# An antibody Fv at the surface of DsbD

The starting design was an antibody Fv set against the thiol:disulfide interchange protein DsbD from Gammaproteobacteria. All structures and binding outcomes here were predicted by a model, and none was measured experimentally.

Target sequence: MIGDIWGLRLWSALGVAFFGWAFITSLQAKRGWMRVVQIILLAAALVSVRPLQDWAFGATHTAQTQTHLNFTQIKTVDELNQALVEAKGKSVMLDLYADWCVACKEFEKYTFSDPQVQKALADTVLLQANVTANDAQDVALLKHLNVLGLPTILFFDGQGQEHPQARVTGFMDAETFSAHLRDRQP

Starting design: VH: DVQLVESGGGLVQPGGSRKLSCAASGFVFELVGMHWVRQAPEKGLEWVAYISFDGSEKYYADTVKGRFTISRDNPKNTLFLQMTSLRSEDTAMYYCARGPPALFEGPILMYVWGAGTTVTVSS VL: DIQLTQSPASLAVSLGQRVTISCRASESLILNGRNLLQWYQQKPGQPPKLLIYAASYRMSGVPARFSGSGSGTDFSLNIHPVEEDDIAMYFCQQDYTDILTFGGGTKLEIK

A model of the two together, with the target as the first chain:
């Protein structure tokens, strides 16, 4: 109970730090032009991510031969452990996915569809767990893996040992993800 | 099976009270936020209320604020809507709906819905 | 509260045609680079069904003939080709604020 809540406390602390910083700035600027500058900086930060995401989201309708990675579906901790045993000698990638996860959809659309990523994963056993239902088995798997959010991608070596430093949390584009795959150790 | 089943609807007088229930099954109820949405006859959808997974946050549409109370009983996997000071414009089909688990950052979606229960406010 | 204005209020098209349903928000729905706008389908006598979230992402099992587009304040749901099964009401919905709102709805009929 207490141990599981530390991840939530870290995310809350980051949120409080950000809003605290913005709040202190707001209190200091009763009549100052400094409030205008801070609003502009906040707006600029929000807008600066937008063109990249809009451009990336808008690019998918042209001239695309869809090649798909084939993931083996698992549901339970026992199924994961068996899949790791059966993959002996090969690297394993486990993709945690849900239908409501925007960044998971972005991986499918922009990263897993890329030929260089697919080539880099050609000798890797691909597993996926769909946790959309949030049933007891999904919750048990996420707790077993100590997963605190989606997307999360885990990597296991040929002996079935996870390399936690290689986990991917959050979206990566194809170029970044390809570089990440080269840097992980088989 | 993920399932939501509403109950407690029926005919009620203006100014009266009614408590709706939503029984949840097939998922870990205490990890997700819940919604009530209503639809008046031959009208569009109106979001009514939200309650966070642990009940610590509650939000209401202005049209019901002060009259309706959303609550939950996590051990019993049940969501509630206590309605008071009912008006004829509260006549509607009432749906409960769920979204993603609260731990995961993301949009507030309503992707599992019940079949609804009808409340009719008439003298 | 954020107002969502849908147009048209109703339309009738022939099978196989393209339908475009518009949703305009009273203020920008962009937060952290995401458009916080959903599309729902409601067939007669059924509860609503989520089709598209974050302006353009389809839920699993939603046919590819449904697509969402737009950004900021202007959004569209496209259906092409229209099939008989698509007879329904369509609603947009925003989650930019903690007070959720729906558009007024668009009724799609087949000629």
């Amino acid at each position: 109970m207490i141990g599981d809540i530390w991840g939530l406390r870290l995310w809350s602390a980051l949120g409080v730090a950000f809003f605290g910083w913005a709040f202190i700035t707001s209190l200091q600027a009763k009549r100052g032009w400094m409030r205008v500058v801070q609003i502009i900086l906040l707006a600029a930060a929000l807008v600066s991510v937008r063109p990249l995401q809009d451009w990336a989201f808008g690019a998918t309708h042209t001239a695309q031969t869809q090649t798909h990675l084939n993931f083996t579906q698992i549901k339970t901790v026992d199924e994961l452990n068996q899949a790791l045993v059966e993959a002996k000698g090969k690297s394993v990638m486990l993709d945690l996915y849900a239908d409501w996860c925007v960044a998971c959809k972005e991986f499918e659309k922009y990263t897993f569809s890329d030929p260089q990523v697919q080539k880099a994963l050609a000798d890797t056993v691909l597993l996926q767990a769909n946790v959309t239902a949030n049933d007891a088995q999904d919750v048990a798997l996420l707790k077993h893996l100590n997963v605190l959010g989606l997307p999360t991608i885990l990597f296991f070596d040929g002996q079935g040992q996870e390399h936690p430093q290689a986990r991917v949390t959050g979206f990566m584009d194809a170029e970044t993800f390809s570089a990440h795959l080269r840097d992980r150790q088989p | 099976d993920v399932q939501l089943v509403e109950s407690g609807g029926g005919l009620v007088q203006p100014g009266g009270s009614r408590k709706l229930s939503c029984a949840a099954s097939g998922f870990v109820f205490e990890l997700v936020g819940m919604h009530w949405v209503r639809q008046a006859p031959e009208k569009g959808l109106e979001w009514v209320a939200y309650i966070s997974f642990d009940g610590s946050e509650k939000y209401y549409a202005d049209t019901v604020k002060g009259r309706f109370t959303i609550s939950r009983d996590n051990p019993k996997n049940t969501l509630f809507l206590q309605m008071t000071s009912l008006r004829s414009e509260d006549t509607a089909m009432y749906y409960c709906a769920r979204g993603p688990p609260a731990l995961f950052e993301g949009p507030i979606l309503m992707y599992v819905w019940g079949a609804g229960t009808t409340v009719t406010v008439s003298s | 509260d954020i107002q969502l204005t849908q147009s048209p209020a109703s339309l009738a098209v022939s099978l196989g045609q393209r339908v475009t349903i518009s949703c305009r928000a009273s203020e920008s729905l962009i937060l952290n680079g995401r458009n916080l706008l959903q599309w729902y389908q409601q067939k007669p006598g059924q509860p609503p069904k989520l089709l598209i979230y974050a302006a353009s992402y389809r839920m699993s099992g939603v046919p590819a003939r449904f697509s969402g587009s737009g950004s900021g304040t202007d959004f569209s749901l496209n259906i092409h080709p229209v099939e008989e099964d698509d007879i329904a009401m369509y609603f947009c919905q925003q989650d930019y604020t903690d007070i959720l709102t729906f558009g007024g709805g668009t009724k799609l009929e087949i000629k």

Numbering is sequential along each chain. Binder residues are marked HC (heavy chain) or LC (light chain), and unmarked residues belong to the target.

CDR-H3 gathered around the loop residue W100, with HC F104 reaching on to L142 and L148–L150. CDR-H1 lay against N134, D135 and V139, while the LC met D99 and the helix bearing V102, K105 and E106. Each variant was compared with the reference, the best design up to that point.

## CDR-H3 and the surrounding loops

The substitutions HC G26N in CDR-H1 and HC F104I in CDR-H3 reduced predicted binding. Position 26 was peripheral with either side chain. Isoleucine kept the phenylalanine's contacts with W100, G149 and L150 but lost L142 and L148, and HC Y111 lost its hydrogen bonds. The shorter side chain may have underfilled this hydrophobic patch.

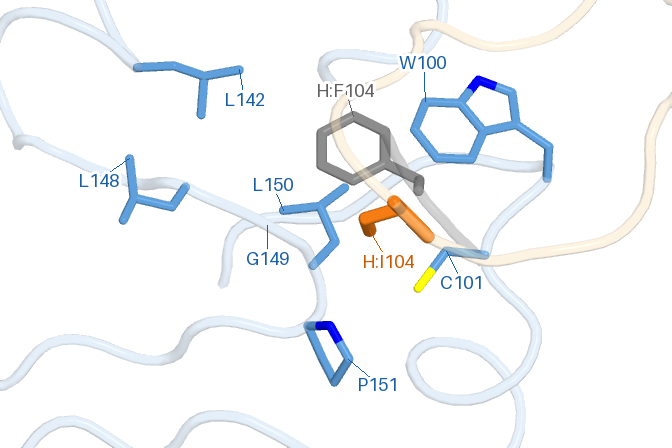
HC F104I near W100, L142 and L148–L150, with the old side chain gray, the new one orange and target residues blue. Each close-up shows one of several predicted models, with close polar atoms joined by dashes; the text counts only contacts that most of the models share.

LC G33F and LC N35K, both in CDR-L1, rendered the binder about as sticky as before in the model. The pose shifted, but neither position held a steady target contact before or after.

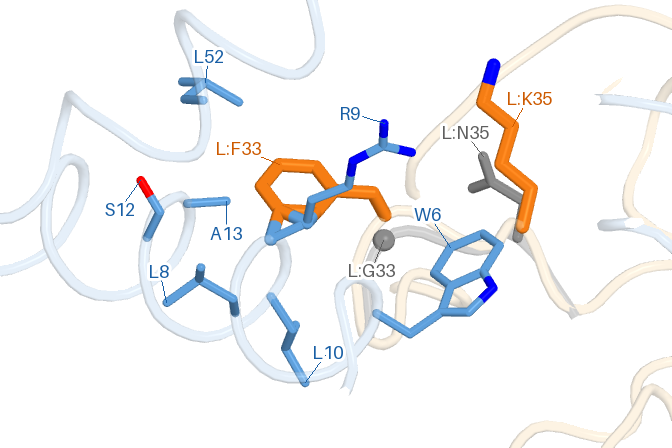
LC G33F and LC N35K with W6, L8, R9 and L10, the old binder overlaid on the new pose.

With HC F104Y and HC Y111L in CDR-H3, the reference was roughly matched as a predicted binder. Tyrosine left the leucine patch, lay against W100 and C101, and hydrogen-bonded to the backbone of W100 and V102. HC L111 kept only the packing against W100. New polar contacts may have offset these losses, and the reference was retained.

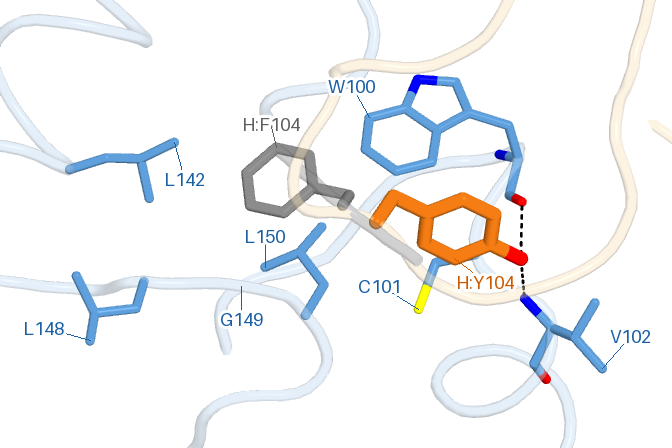
HC F104Y among W100, C101, V102 and the leucines L142, L148 and L150.

HC F27H in CDR-H1 and HC F104L sharply reduced predicted binding. Both residues at position 27 merely grazed A133–D135. Leucine, like isoleucine, lost L142 and L148, and the pose moved. This again suggested a need for an aromatic ring, although the histidine could have disturbed its own loop.

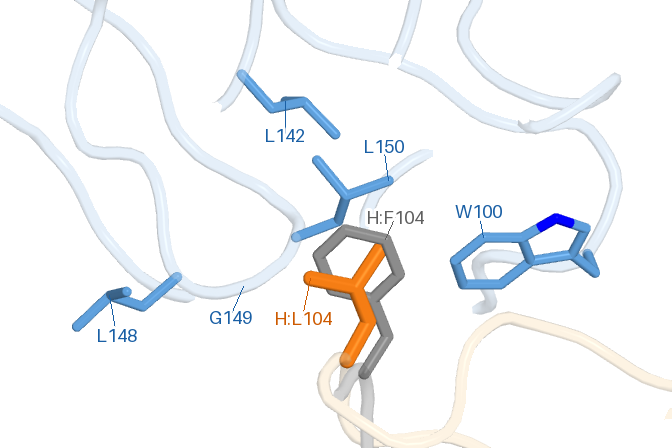
HC F104L with W100, L142 and L148–L150.

HC Y111F, together with LC L36A in CDR-L1, made the binder stickier in the prediction, and both entered the reference. Phenylalanine gave up the tyrosine's hydrogen bonds to W100 and the T132 backbone but still packed against both residues, so the hydroxyl appeared dispensable. LC position 36 had no steady contact in either form, while LC S60 gained hydrogen bonds to Y97 and K105. Neither substitution could be credited alone.

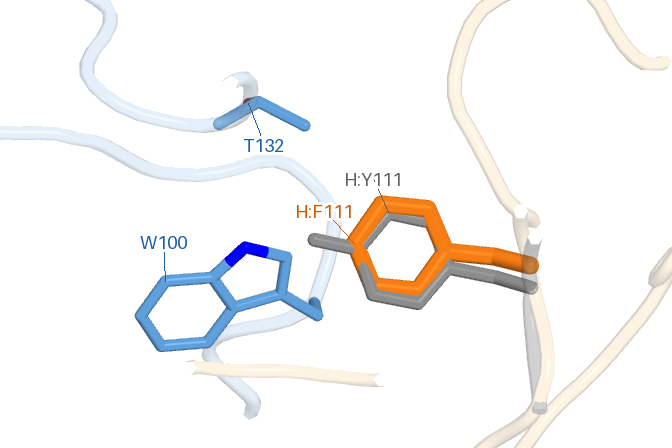
HC Y111F beside W100 and T132.

## CDR-H1 and the LC contacts

Against HC L31N in CDR-H1 and HC E105F in CDR-H3, the reference remained the better predicted binder. Leucine had packed against V139, whereas asparagine only brushed V139 and N134, and HC V28 lost contact with D135. HC position 105 stayed clear of the target. A hydrophobic contact was thus given up with no firm replacement at that position.

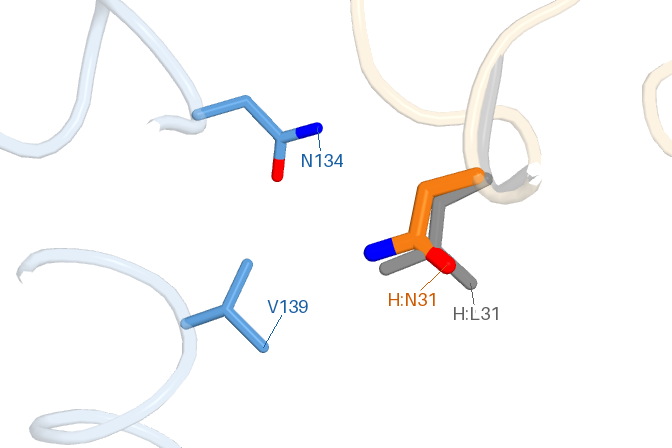
HC L31N near N134 and V139, the old binder overlaid on the new pose.

LC R34A in CDR-L1 and LC Y53W in the framework greatly weakened predicted binding. In the reference, the arginine lay against V102 and formed a salt bridge with E106, while the tyrosine packed against D99, W100 and V102 and bonded to the D99 backbone. The variant could not be placed with confidence. Crowding by the larger tryptophan was a plausible but unconfirmed cause.

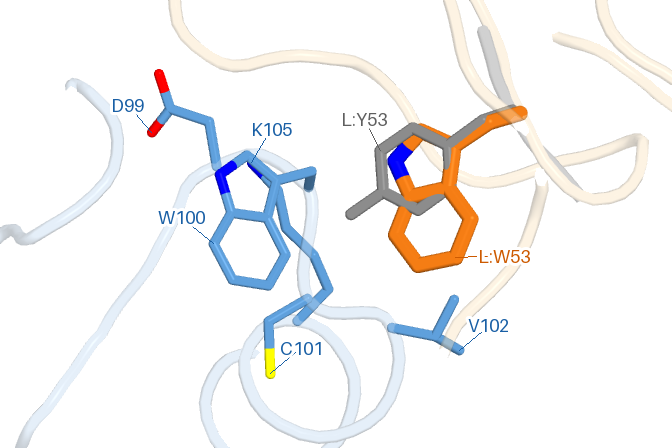
LC Y53W with D99–V102 and K105, the variant overlaid on the earlier pose.

HC L31D, with LC L31Y in CDR-L1, gave a stickier binder in the model, and both were carried forward. Aspartate exchanged the V139 packing for a hydrogen bond to N134, which asparagine had not formed. A carboxylate is a good acceptor for an amide donor, which may explain the difference. However, the pose also shifted, and LC Y31 could have contributed despite lacking a steady contact.

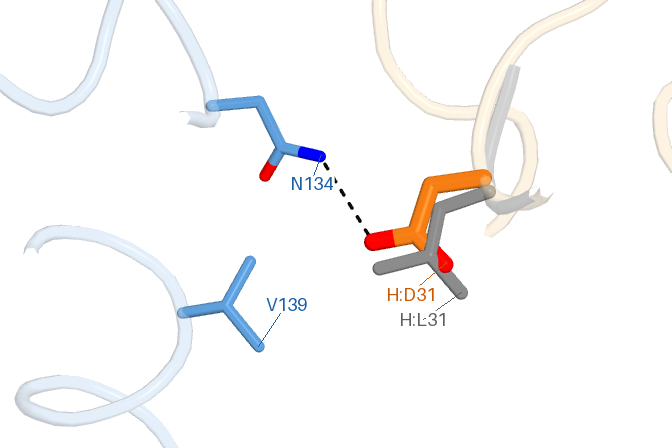
HC L31D beside N134 and V139.

With HC L109W in CDR-H3 and LC S60G in CDR-L2, the reference kept its predicted advantage. Tryptophan packed against W100 as leucine had, while glycine lost the serine's hydrogen bonds to Y97 and D99. The pose moved, separating HC V28 from D135 and HC P107 from V102. Either added bulk or lost bonds could have been responsible.

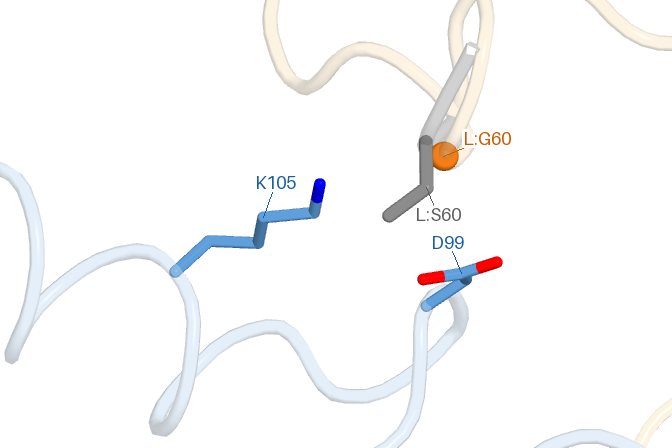
LC S60G near D99 and K105, the old binder overlaid on the new pose.

HC V28A in CDR-H1 and LC R34W lowered predicted binding. Alanine preserved the backbone hydrogen bond to N134 but lost the valine's packing against D135 and V139. Tryptophan kept neither the arginine's V102 contact nor its salt bridge. The pose shifted, perhaps because both flanks had loosened at once.

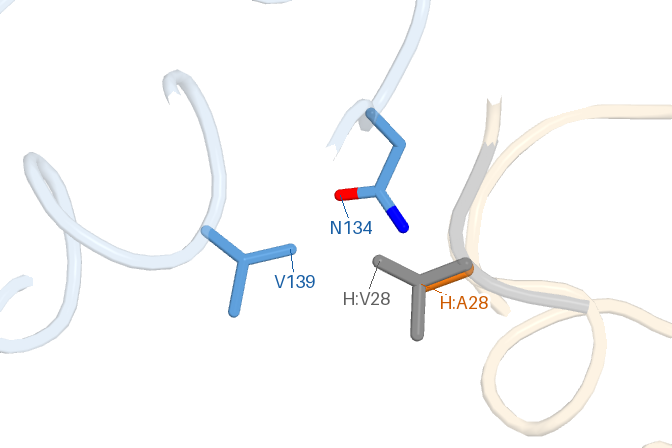
HC V28A near N134 and V139, the old binder overlaid on the new pose.

## The contacts around W100 and V102

HC P101F and HC P107T, both in CDR-H3, left the binder far less sticky in the prediction. HC P101 had rested against W100 and N134, and HC P107 against V102. No reliable pose emerged without them. Because proline restricts the backbone, the loop may have lost its shape along with these contacts.

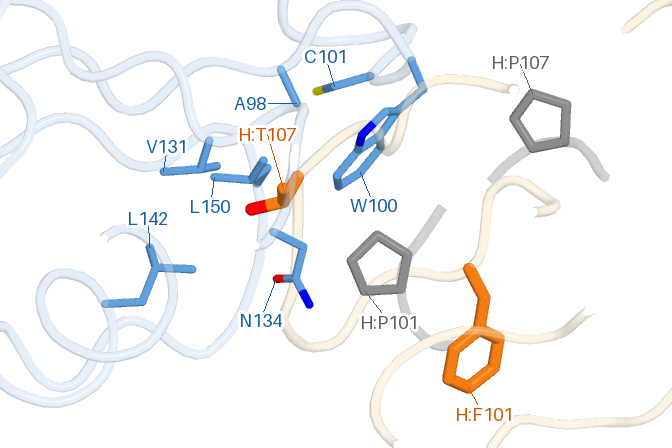
HC P101F and HC P107T near W100, C101 and N134, the variant overlaid on the earlier pose.

With HC L103Q in CDR-H3 and LC Y53M, the reference was predicted to be outperformed, and this variant replaced it. HC position 103 only skimmed L148 in either form. Methionine gave up the tyrosine's backbone hydrogen bonds to D99 and C101 but packed against W100, C101, V102 and K105. In the shifted pose, LC A54 reached V102 and LC S60 added a backbone hydrogen bond to D99. A flexible side chain may have allowed closer seating, though its effect was not isolated.

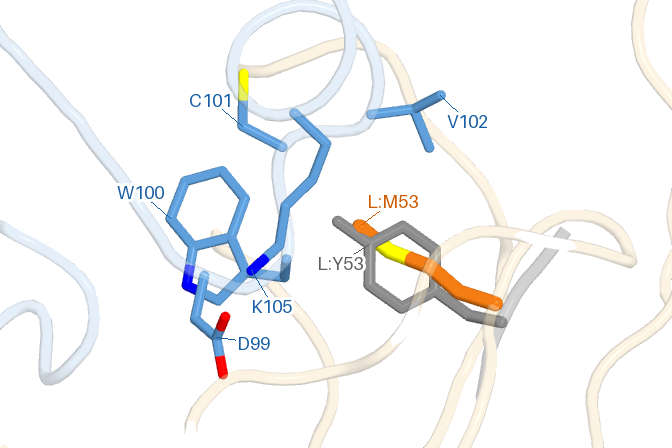
LC Y53M with D99, W100, C101, V102 and K105.

HC L109I and LC R34D left predicted binding essentially as it was, and were not adopted. Isoleucine restored packing against W100, which leucine now only grazed. Aspartate replaced the salt bridge with a like charge near E106 and lost the V102 contact. Either the changes compensated, or the salt bridge mattered less than its chemistry suggested.

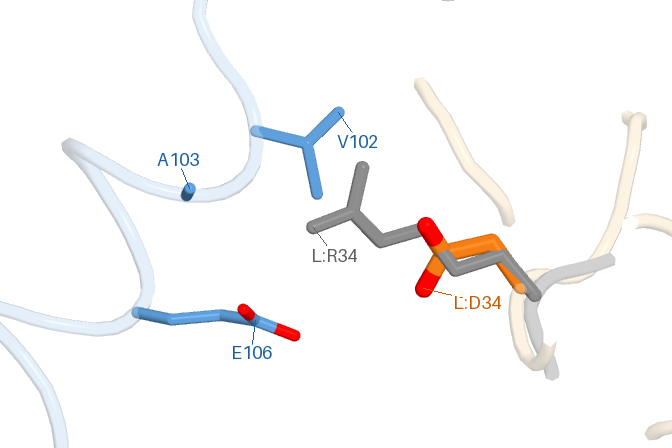
LC R34D near V102, A103 and E106.

HC F111E and LC S60G made the binder no more or less sticky in the model, and the reference stood. Glutamate still packed against W100. Glycine lost the hydrogen bonds to Y97, D99 and K105, while HC R98 gained one to the T132 backbone and LC M59 reached W100. The serine's bonds therefore seemed replaceable, casting suspicion on HC L109W in the earlier pairing.

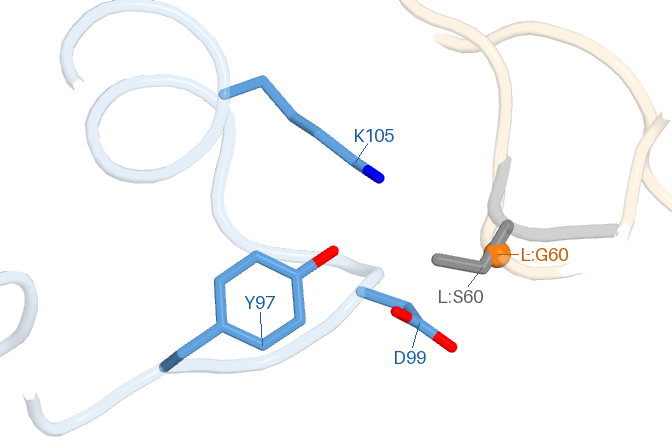
LC S60G with Y97, D99 and K105.

Against HC P101S and HC F104A, the reference was by far the better predicted binder. Serine kept the W100 contact and hydrogen-bonded to N134, but alanine retained only W100, abandoning L142, G149 and L150. LC S60 also lost its bonds to Y97 and K105. The emptied patch was a likely cause, possibly compounded by a more flexible loop.

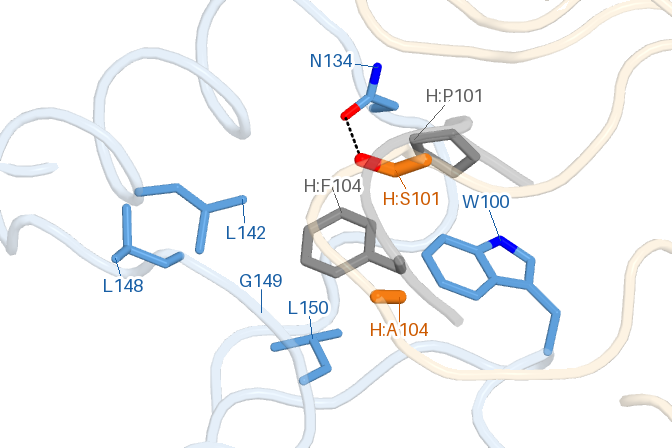
HC F104A and HC P101S with W100, N134, L142 and L148–L150.

HC R98Q in CDR-H3 and HC F111L left predicted binding about level, so the reference was kept. Glutamine lost the arginine's hydrogen bond to the A133 backbone, while leucine maintained the W100 contact and HC L109 regained it. Neither the arginine's bond nor the ring at HC position 111 appeared essential.

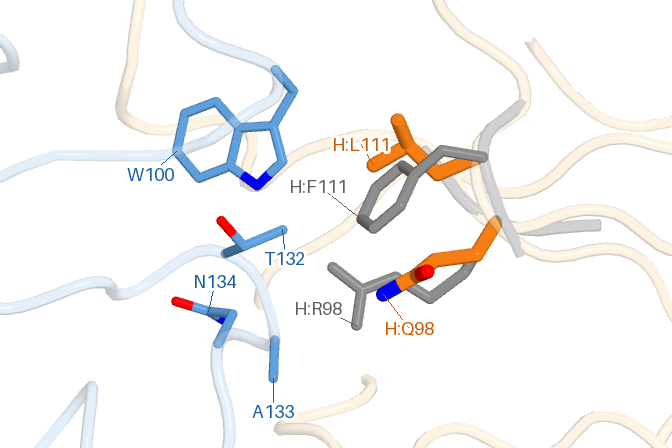
HC F111L and HC R98Q with W100, T132, A133 and N134.

HC P107G, with LC M59S in CDR-L2, rendered the binder less sticky in the prediction. The smaller residues lost the proline's packing against V102 and the methionine's against D99, and LC S60 lost its backbone bond to D99. New contacts elsewhere, including HC F104 with L148, apparently did not compensate.

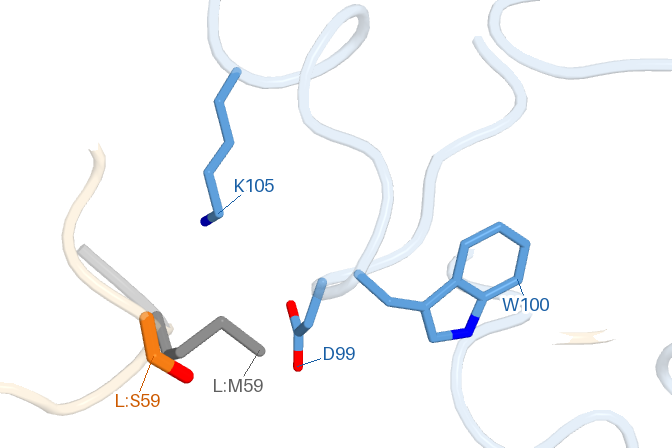
LC M59S near D99, W100 and K105.

## The interface as a whole

The best design carried HC L31D, HC L103Q, HC Y111F, LC L31Y, LC L36A and LC Y53M. It was predicted to bind far better than the starting design, with a confidently modelled interface.

Final design: VH: DVQLVESGGGLVQPGGSRKLSCAASGFVFEDVGMHWVRQAPEKGLEWVAYISFDGSEKYYADTVKGRFTISRDNPKNTLFLQMTSLRSEDTAMYYCARGPPAQFEGPILMFVWGAGTTVTVSS VL: DIQLTQSPASLAVSLGQRVTISCRASESLIYNGRNALQWYQQKPGQPPKLLIMAASYRMSGVPARFSGSGSGTDFSLNIHPVEEDDIAMYFCQQDYTDILTFGGGTKLEIK

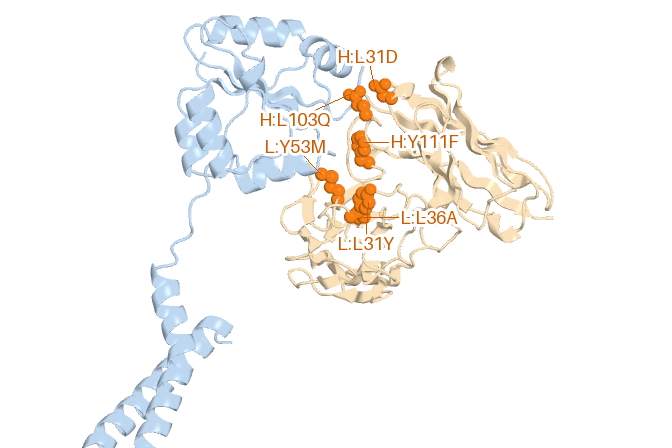
The final complex, with the target pale blue, the binder pale orange and side chains that differ from the start as orange spheres.

Since substitutions came in pairs, preferences at single positions remained inferences. The predictions favored hydrophobic packing around W100 and V102, with an aromatic residue at HC 104, prolines at HC 101 and HC 107, and a flexible methionine at LC 53. At the edges, they favored HC V28 against D135 and V139, an aspartate at HC 31 bonded to N134, and LC M59 against D99. HC 111 was most favorable as phenylalanine but tolerated other side chains that touched W100, and the polar contacts of HC R98, LC R34 and LC S60 could each be lost in some variant without a clear predicted cost. The changes to avoid, according to the predictions, were aliphatic residues at HC 104, removal of either proline, smaller side chains at HC 28 or LC 59, and tryptophan at LC 34, LC 53 or HC 109.